# Side-chain changes in a minibinder against a bacterial ABM domain protein

The target is an ABM domain-containing protein from bacteria.

Target sequence: MREHRDKGDPSYYAVIFTSKRTQGDKGYAAMAQHIEELAREQPGFLGIESTQNQQLGITISYWSSLEAIKAWREHPAHKVAQKRGKNEWYKYYAVRICKVESERFFEAN

Starting binder sequence: GVTYDDGIYHLKEPNGAFLFVPNAPDNMVVYFENLEPGLSPEQVRERAEKAVSKVAKIVEKESARARDWVKQVFERLKTVDYSKGHFMIIVKPQ

Predicted complex (target, then binder):
Amino acid sequence: MREHRDKGDPSYYAVIFTSKRTQGDKGYAAMAQHIEELAREQPGFLGIESTQNQQLGITISYWSSLEAIKAWREHPAHKVAQKRGKNEWYKYYAVRICKVESERFFEAN
Amino acid sequence: GVTYDDGIYHLKEPNGAFLFVPNAPDNMVVYFENLEPGLSPEQVRERAEKAVSKVAKIVEKESARARDWVKQVFERLKTVDYSKGHFMIIVKPQ
């Protein structure tokens, strides 16, 4: 769940990762779990959301700054996952870094 | 066998134990997973220790710092929860 921010907070960023998987898990679920746990510990991490089916994977992570995004991209553990992804897990993927200009929140009772 | 590519040591085995050990300036990262079904946590630990040992024999020749990282990894292997069948260990250089 993306974290709530109060009025007047600085802008934040979303990293949108979209992908199509190769067949088979090949250790994807295990590594993804470890990388998500590590991401939650990174300076500037604000939240993460993901969903995946047979045709499309979408992971959106939220960060307080571009510097935090760069540091996470360069983290050695994340680099291991990135290399394995290119070699084993993904037919293709795209990464889009977006500045969040506004948000609305709704929660049903 | 162990292979090396772009600063990362890899080990692939039948019924799969994967180990990535990047030679990064700030961290050594060890990732392991067991792909063989039906192993007990103790059996997974034994497999993990064998896999790490194979890579460690190569890595520890690189420097005193690498030997220290290997020691830290083996200490961490004692506290891993092997019931999941996979783990990631991150150690820092001294």

Every structure and outcome here is a computational prediction, not a laboratory measurement.

## 1. H86→T

Binder H86, on strand 5, lies against target A30 and H34 and hydrogen-bonds to the latter. Once H86→T is introduced, the predicted interaction with the target weakens. The variant cannot be placed reliably on the target, so its contacts are unknown. Threonine may be too short to reproduce the ring's packing and hydrogen bond. The starting design remains the running best.

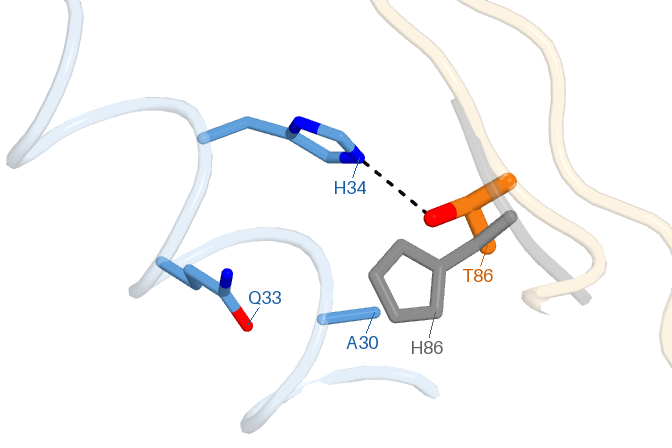
H86→T beside target A30, Q33 and H34, with the old side chain in gray, the new one in orange and target residues in blue. Each close-up shows one of several predicted models, with close polar atoms joined by dashes; the discussion ignores those that don't recur across predictions.

## 2. D5→Y and F87→T

Binder D5, on strand 1, rests against target K83 and forms a salt bridge with it, while binder F87, on strand 5, only grazes target H34. With the running best as the baseline, D5→Y with F87→T lowers predicted affinity. No dependable binding arrangement emerges. Tyrosine removes a complementary charge and threonine may deprive the fold of aromatic packing, but their effects cannot be separated.

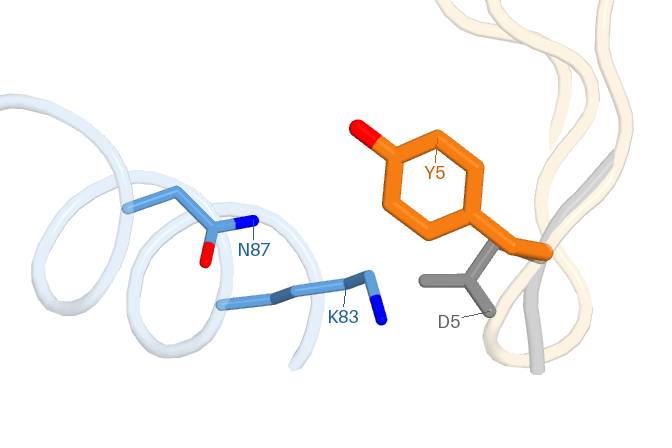
D5→Y with target K83 and N87, the variant laid onto the earlier design's pose.

## 3. H86→W

Tryptophan replaces the binder histidine that meets target A30 and H34. Relative to the running best, H86→W is predicted to strongly disfavor complex formation. The binder's placement is uncertain. Tryptophan can donate a hydrogen bond, but its larger ring system probably cannot match histidine's geometry against this helix.

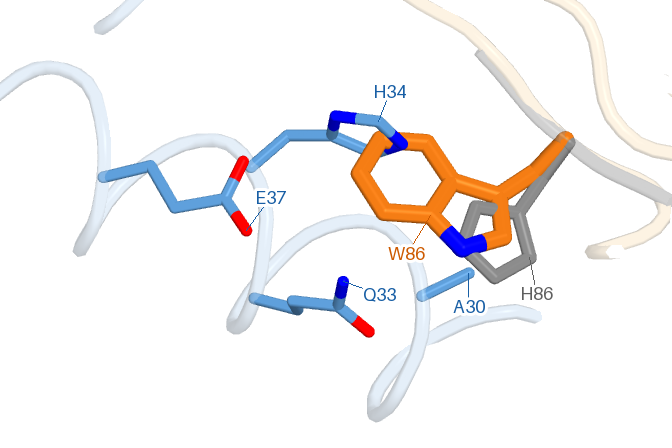
H86→W with target A30, Q33, H34 and E37, the variant laid onto the earlier design's pose.

## 4. F20→W and N27→M

Binder F20, on strand 3, contacts target V80, and binder N27, in a loop, contacts target P76. With F20→W and N27→M, computed affinity increases, and both mutations enter the running best.

Binder M27 spans target H75 and P76, plausibly helped by its flexible, nonpolar side chain. Binder W20 has no consistent target contact. Instead, its neighbor L19 now meets target V80 and R84, while binder F18 leaves R84. Strand 3 appears to engage differently, though neither mutation can take sole credit.

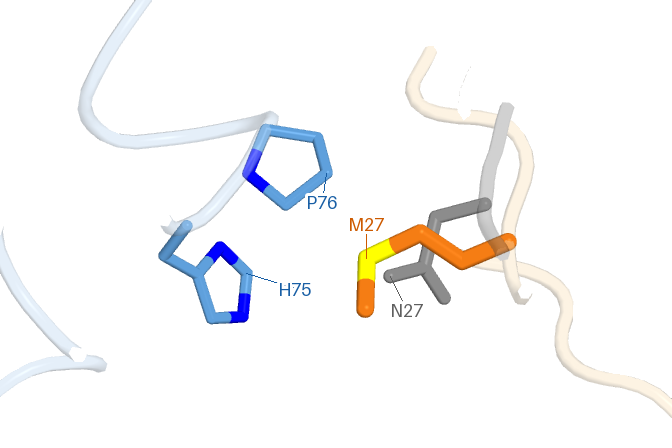
N27→M beside target H75 and P76.

## 5. H86→Y

Tyrosine now takes the place of binder H86, which touches target A30 and hydrogen-bonds to target H34. One would expect the H86→Y variant to bind far more weakly than the running best. There is no trustworthy pose to inspect. An aromatic ring alone seems insufficient, perhaps because tyrosine carries its polar group much farther from the backbone.

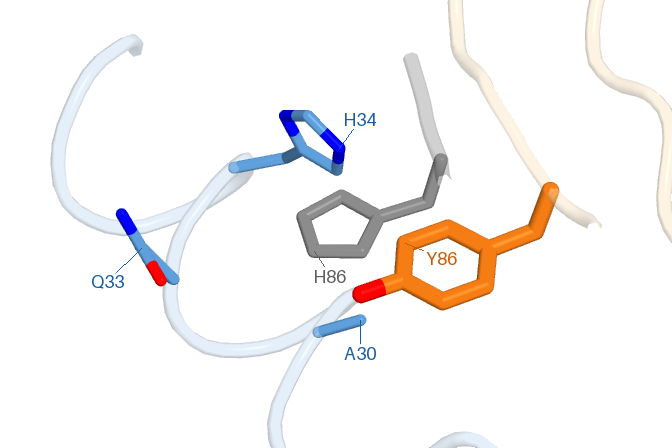
H86→Y beside target A30, Q33 and H34.

## 6. M88→H

Binder M88, on strand 5, nestles against target H34 and A77. Once M88→H is introduced, the modelled interaction weakens sharply. How the variant would sit is unresolved. Methionine can bend to fit between helical residues, whereas a rigid, polar imidazole probably fits less well and costs more to bury.

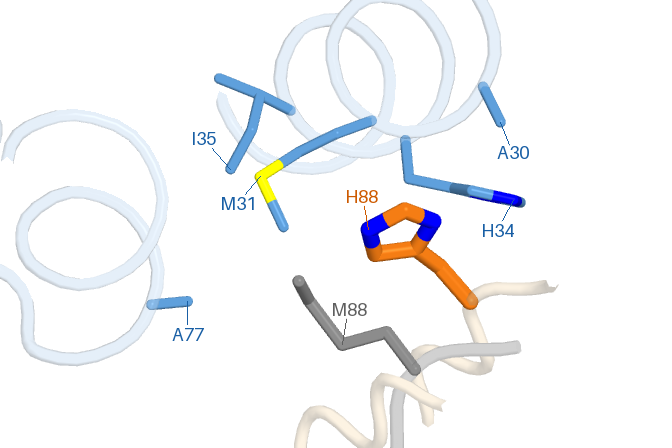
M88→H among target A30, M31, H34, I35 and A77.

## 7. L19→F

Binder L19, on strand 3, lies against target V80 and R84. With the running best as the baseline, L19→F greatly raises predicted affinity, and it is carried forward.

Binder F19 keeps both partners. Its broad ring probably covers the valine and the arginine's long side chain more fully. The salt bridge from binder E33 to target R84 disappears, suggesting that good packing can outweigh a charge pair here.

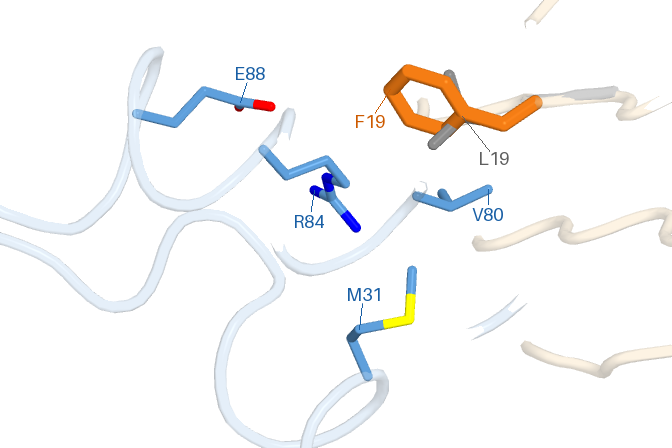
L19→F with target M31, V80, R84 and E88.

## 8. P22→V

Binder P22, on strand 3, has no regular contact with the target. Relative to the running best, P22→V seems to disfavor complex formation in the prediction. Valine finds no lasting partner either, although binder E33 pairs with target R84 again. The contacts do not explain the decline; proline may help set the local backbone shape.

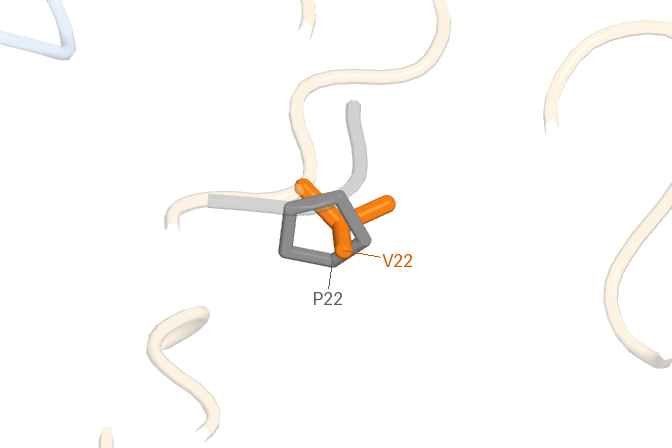
P22→V, with no target residue close enough to be drawn.

## 9. F19→V and V21→M

On binder strand 3, F19 covers target V80 and R84, and V21 meets target P76. With F19→V and V21→M, computed affinity decreases greatly.

Binder M21 still touches P76, but V19 retains only V80. Binder I8 loses target V80 and K83, while binder E33 regains its salt bridge. Loss of the aromatic ring is a plausible cause, though this pair does not isolate it.

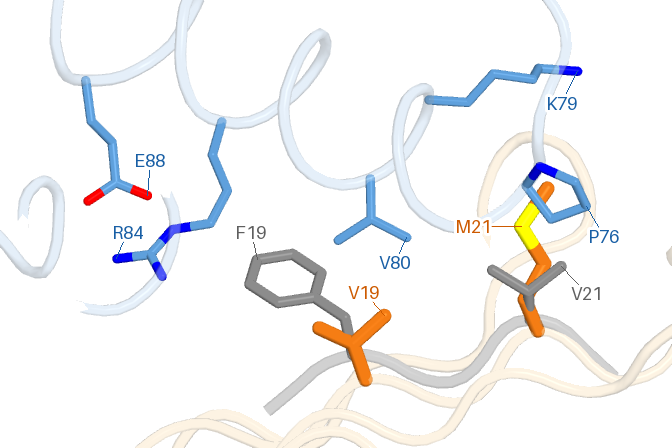
F19→V and V21→M with target P76, K79, V80, R84 and E88.

## 10. P25→I

Binder P25 sits in a loop and just brushes target P76. One would expect the P25→I variant to bind much more weakly than the running best. Isoleucine makes no sustained target contact, and binder E33 again bridges to target R84. Losing so faint a contact hardly explains the drop, so proline may matter by stiffening the loop.

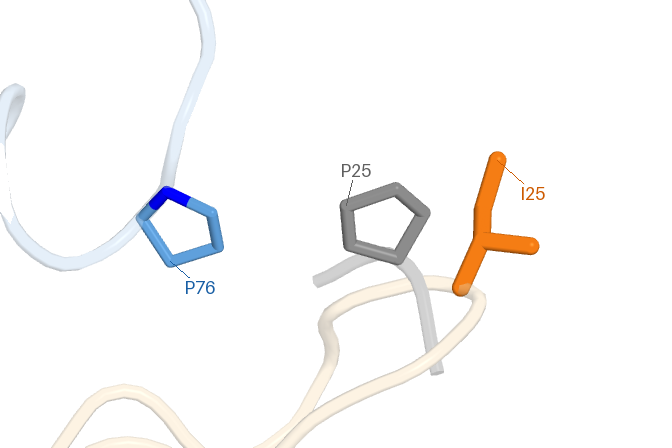
P25→I beside target P76.

## 11. I8→V

Binder I8, on strand 2, contacts target V80 and K83. Once I8→V is introduced, the predicted interaction weakens. Valine, one carbon smaller, keeps V80 but loses K83. Binder F19 also trades target R84 for target M31, while binder E33 pairs with R84. Isoleucine's extra reach probably covers the lysine's hydrocarbon stem and supports the neighboring packing.

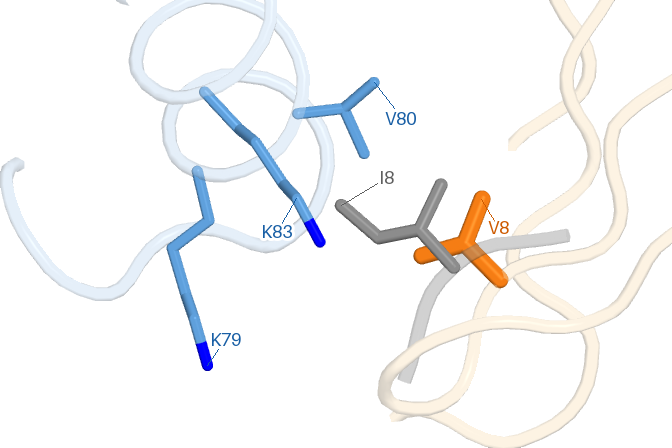
I8→V with target K79, V80 and K83.

## 12. F19→V

Binder F19, which covers target V80 and R84, now changes alone. With the running best as the baseline, F19→V greatly lowers modelled affinity.

Binder V19 has no stable target contact, binder V21 loses target P76, and binder E33 recovers its salt bridge. This mutation therefore suffices for a large decline without V21→M. Both leucine and valine fare worse than phenylalanine here, suggesting a need for a larger, flatter side chain.

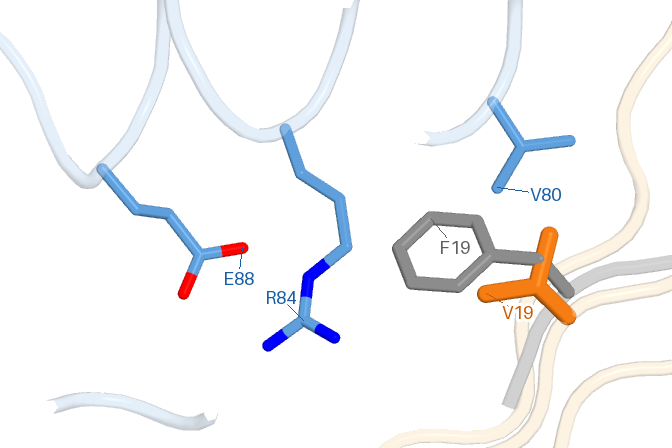
F19→V with target V80, R84 and E88.

## 13. A24→G

Binder A24, in a loop, rests on target P76. Relative to the running best, A24→G seems to leave predicted complex formation essentially unaffected. Glycine only skims P76, while binder M88 gains contact with target L38. The methyl group may contribute little, or the new contact may compensate. The running best keeps alanine.

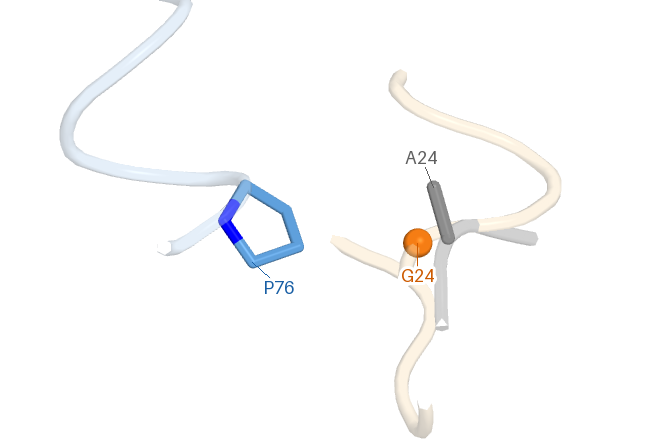
A24→G beside target P76.

## 14. A17→V and H86→S

Binder A17, on strand 3, scarcely reaches target R84, while binder H86 combines packing on target A30 and H34 with a hydrogen bond. With A17→V and H86→S, predicted affinity decreases sharply.

Binder V17 now lies against R84, and S86 keeps the hydrogen bond to H34 but loses the packing. Binder I8 and V21 also lose target K83 and P76, respectively. A hydrogen bond alone may be inadequate at position 86, although A17→V could share the blame.

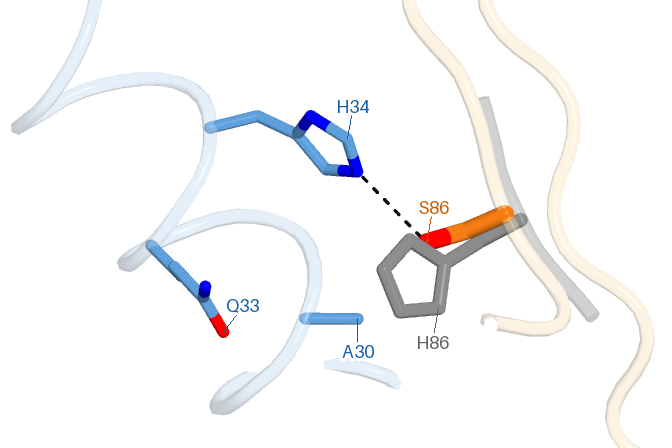
H86→S beside target A30, Q33 and H34.

## 15. D5→A and A24→V

Binder D5 forms a salt bridge with target K83, and binder A24 touches target P76. One would expect the variant with D5→A and A24→V to bind more weakly than the running best. Both new residues make only marginal contact with those partners. The missing charge is a likely contributor, but branched valine may also suit the loop poorly.

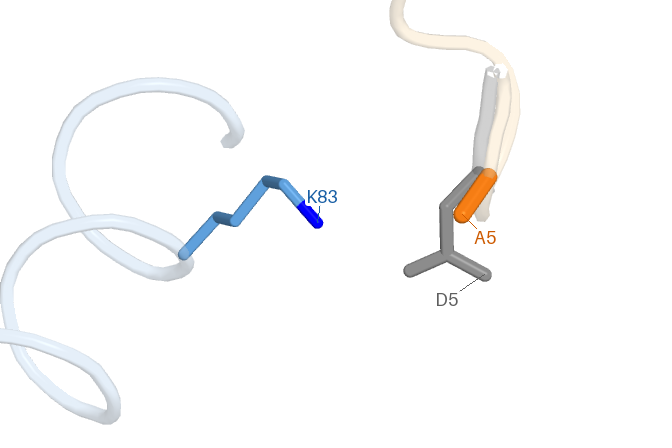
D5→A beside target K83.

## 16. V21→A

Binder V21, on strand 3, sits against target P76. Once V21→A is introduced, the computed interaction weakens greatly. Alanine hardly reaches the proline, and the salt bridge from binder E33 to target R84 returns. Valine's two methyl groups probably provide nonpolar packing that helps seat the strand.

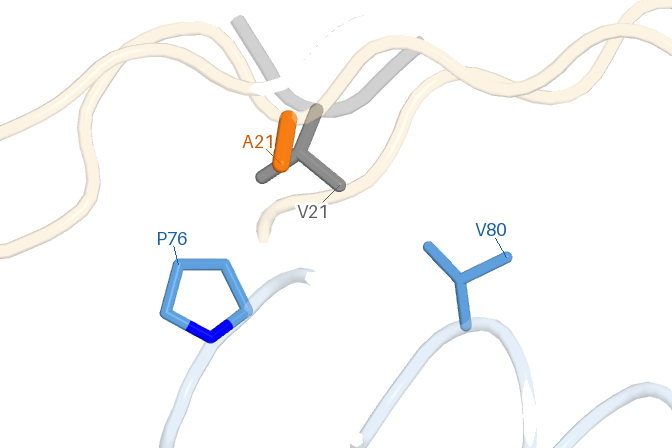
V21→A beside target P76 and V80.

## 17. F18→Q

Binder F18, on strand 3, has no persistent target contact in the running best. Against that baseline, F18→Q raises predicted affinity and is kept.

Glutamine only grazes target R84, but its surroundings change. Binder W20 takes over target V80 and R84 from binder F19, binder V21 leaves target P76, and binder D6 gains a salt bridge to target K83. The benefit looks indirect: a polar residue at position 18 may let the strand settle with tryptophan toward the target.

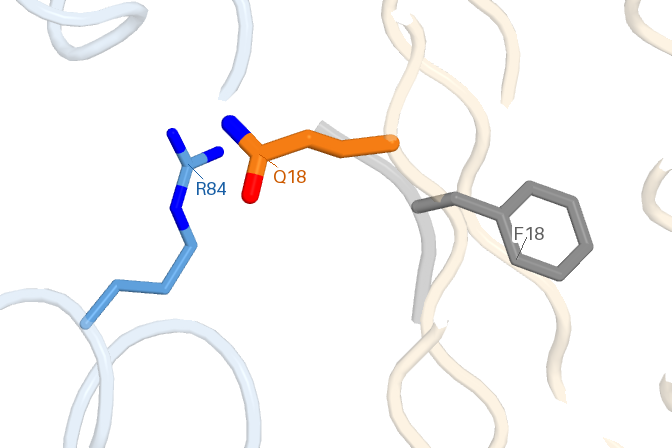
F18→Q beside target R84.

## What this target wants from a binder

Design 17 is the overall best. It carries F18→Q, L19→F, F20→W and N27→M, and is predicted to bind far better than the starting design.

Final binder sequence: GVTYDDGIYHLKEPNGAQFWVPNAPDMMVVYFENLEPGLSPEQVRERAEKAVSKVAKIVEKESARARDWVKQVFERLKTVDYSKGHFMIIVKPQ

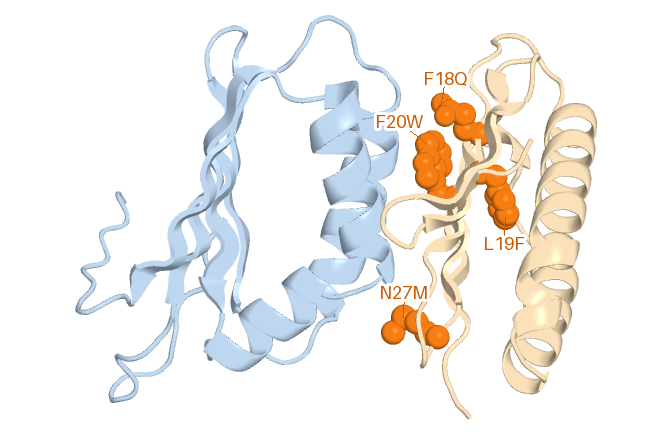
The whole final complex, with the target in pale blue, the binder in pale orange and side chains that differ from the start as orange spheres.

The predictions favor a large aromatic side chain over target V80 and R84, supplied by binder F19 in design 7 and by W20 once Q18 is present. Nearby, they favor isoleucine at binder position 8, reaching target V80 and K83, with acidic D5 and D6 pairing with that lysine. Binder E33 bridges to target R84 in the final complex, but that bridge also appears in many poorer designs and is a weak guide by itself.

Around target A30, H34 and A77, the predictions favor histidine at binder position 86 for combined packing and hydrogen bonding, and flexible methionine at 88. Binder V29, Y31 and I90 extend this surface across target A77, M31, H34 and L38, though no mutation tests them. Target P76 receives nonpolar contacts from binder P22, A24 and M27, with glycine tolerated at 24.

The predictions argue against threonine or bulkier aromatics at binder position 86, histidine at 88, and smaller side chains at 8, 19 and 21. They also favor keeping binder P22 and P25, whose replacement is costly even when they have little direct contact with the target.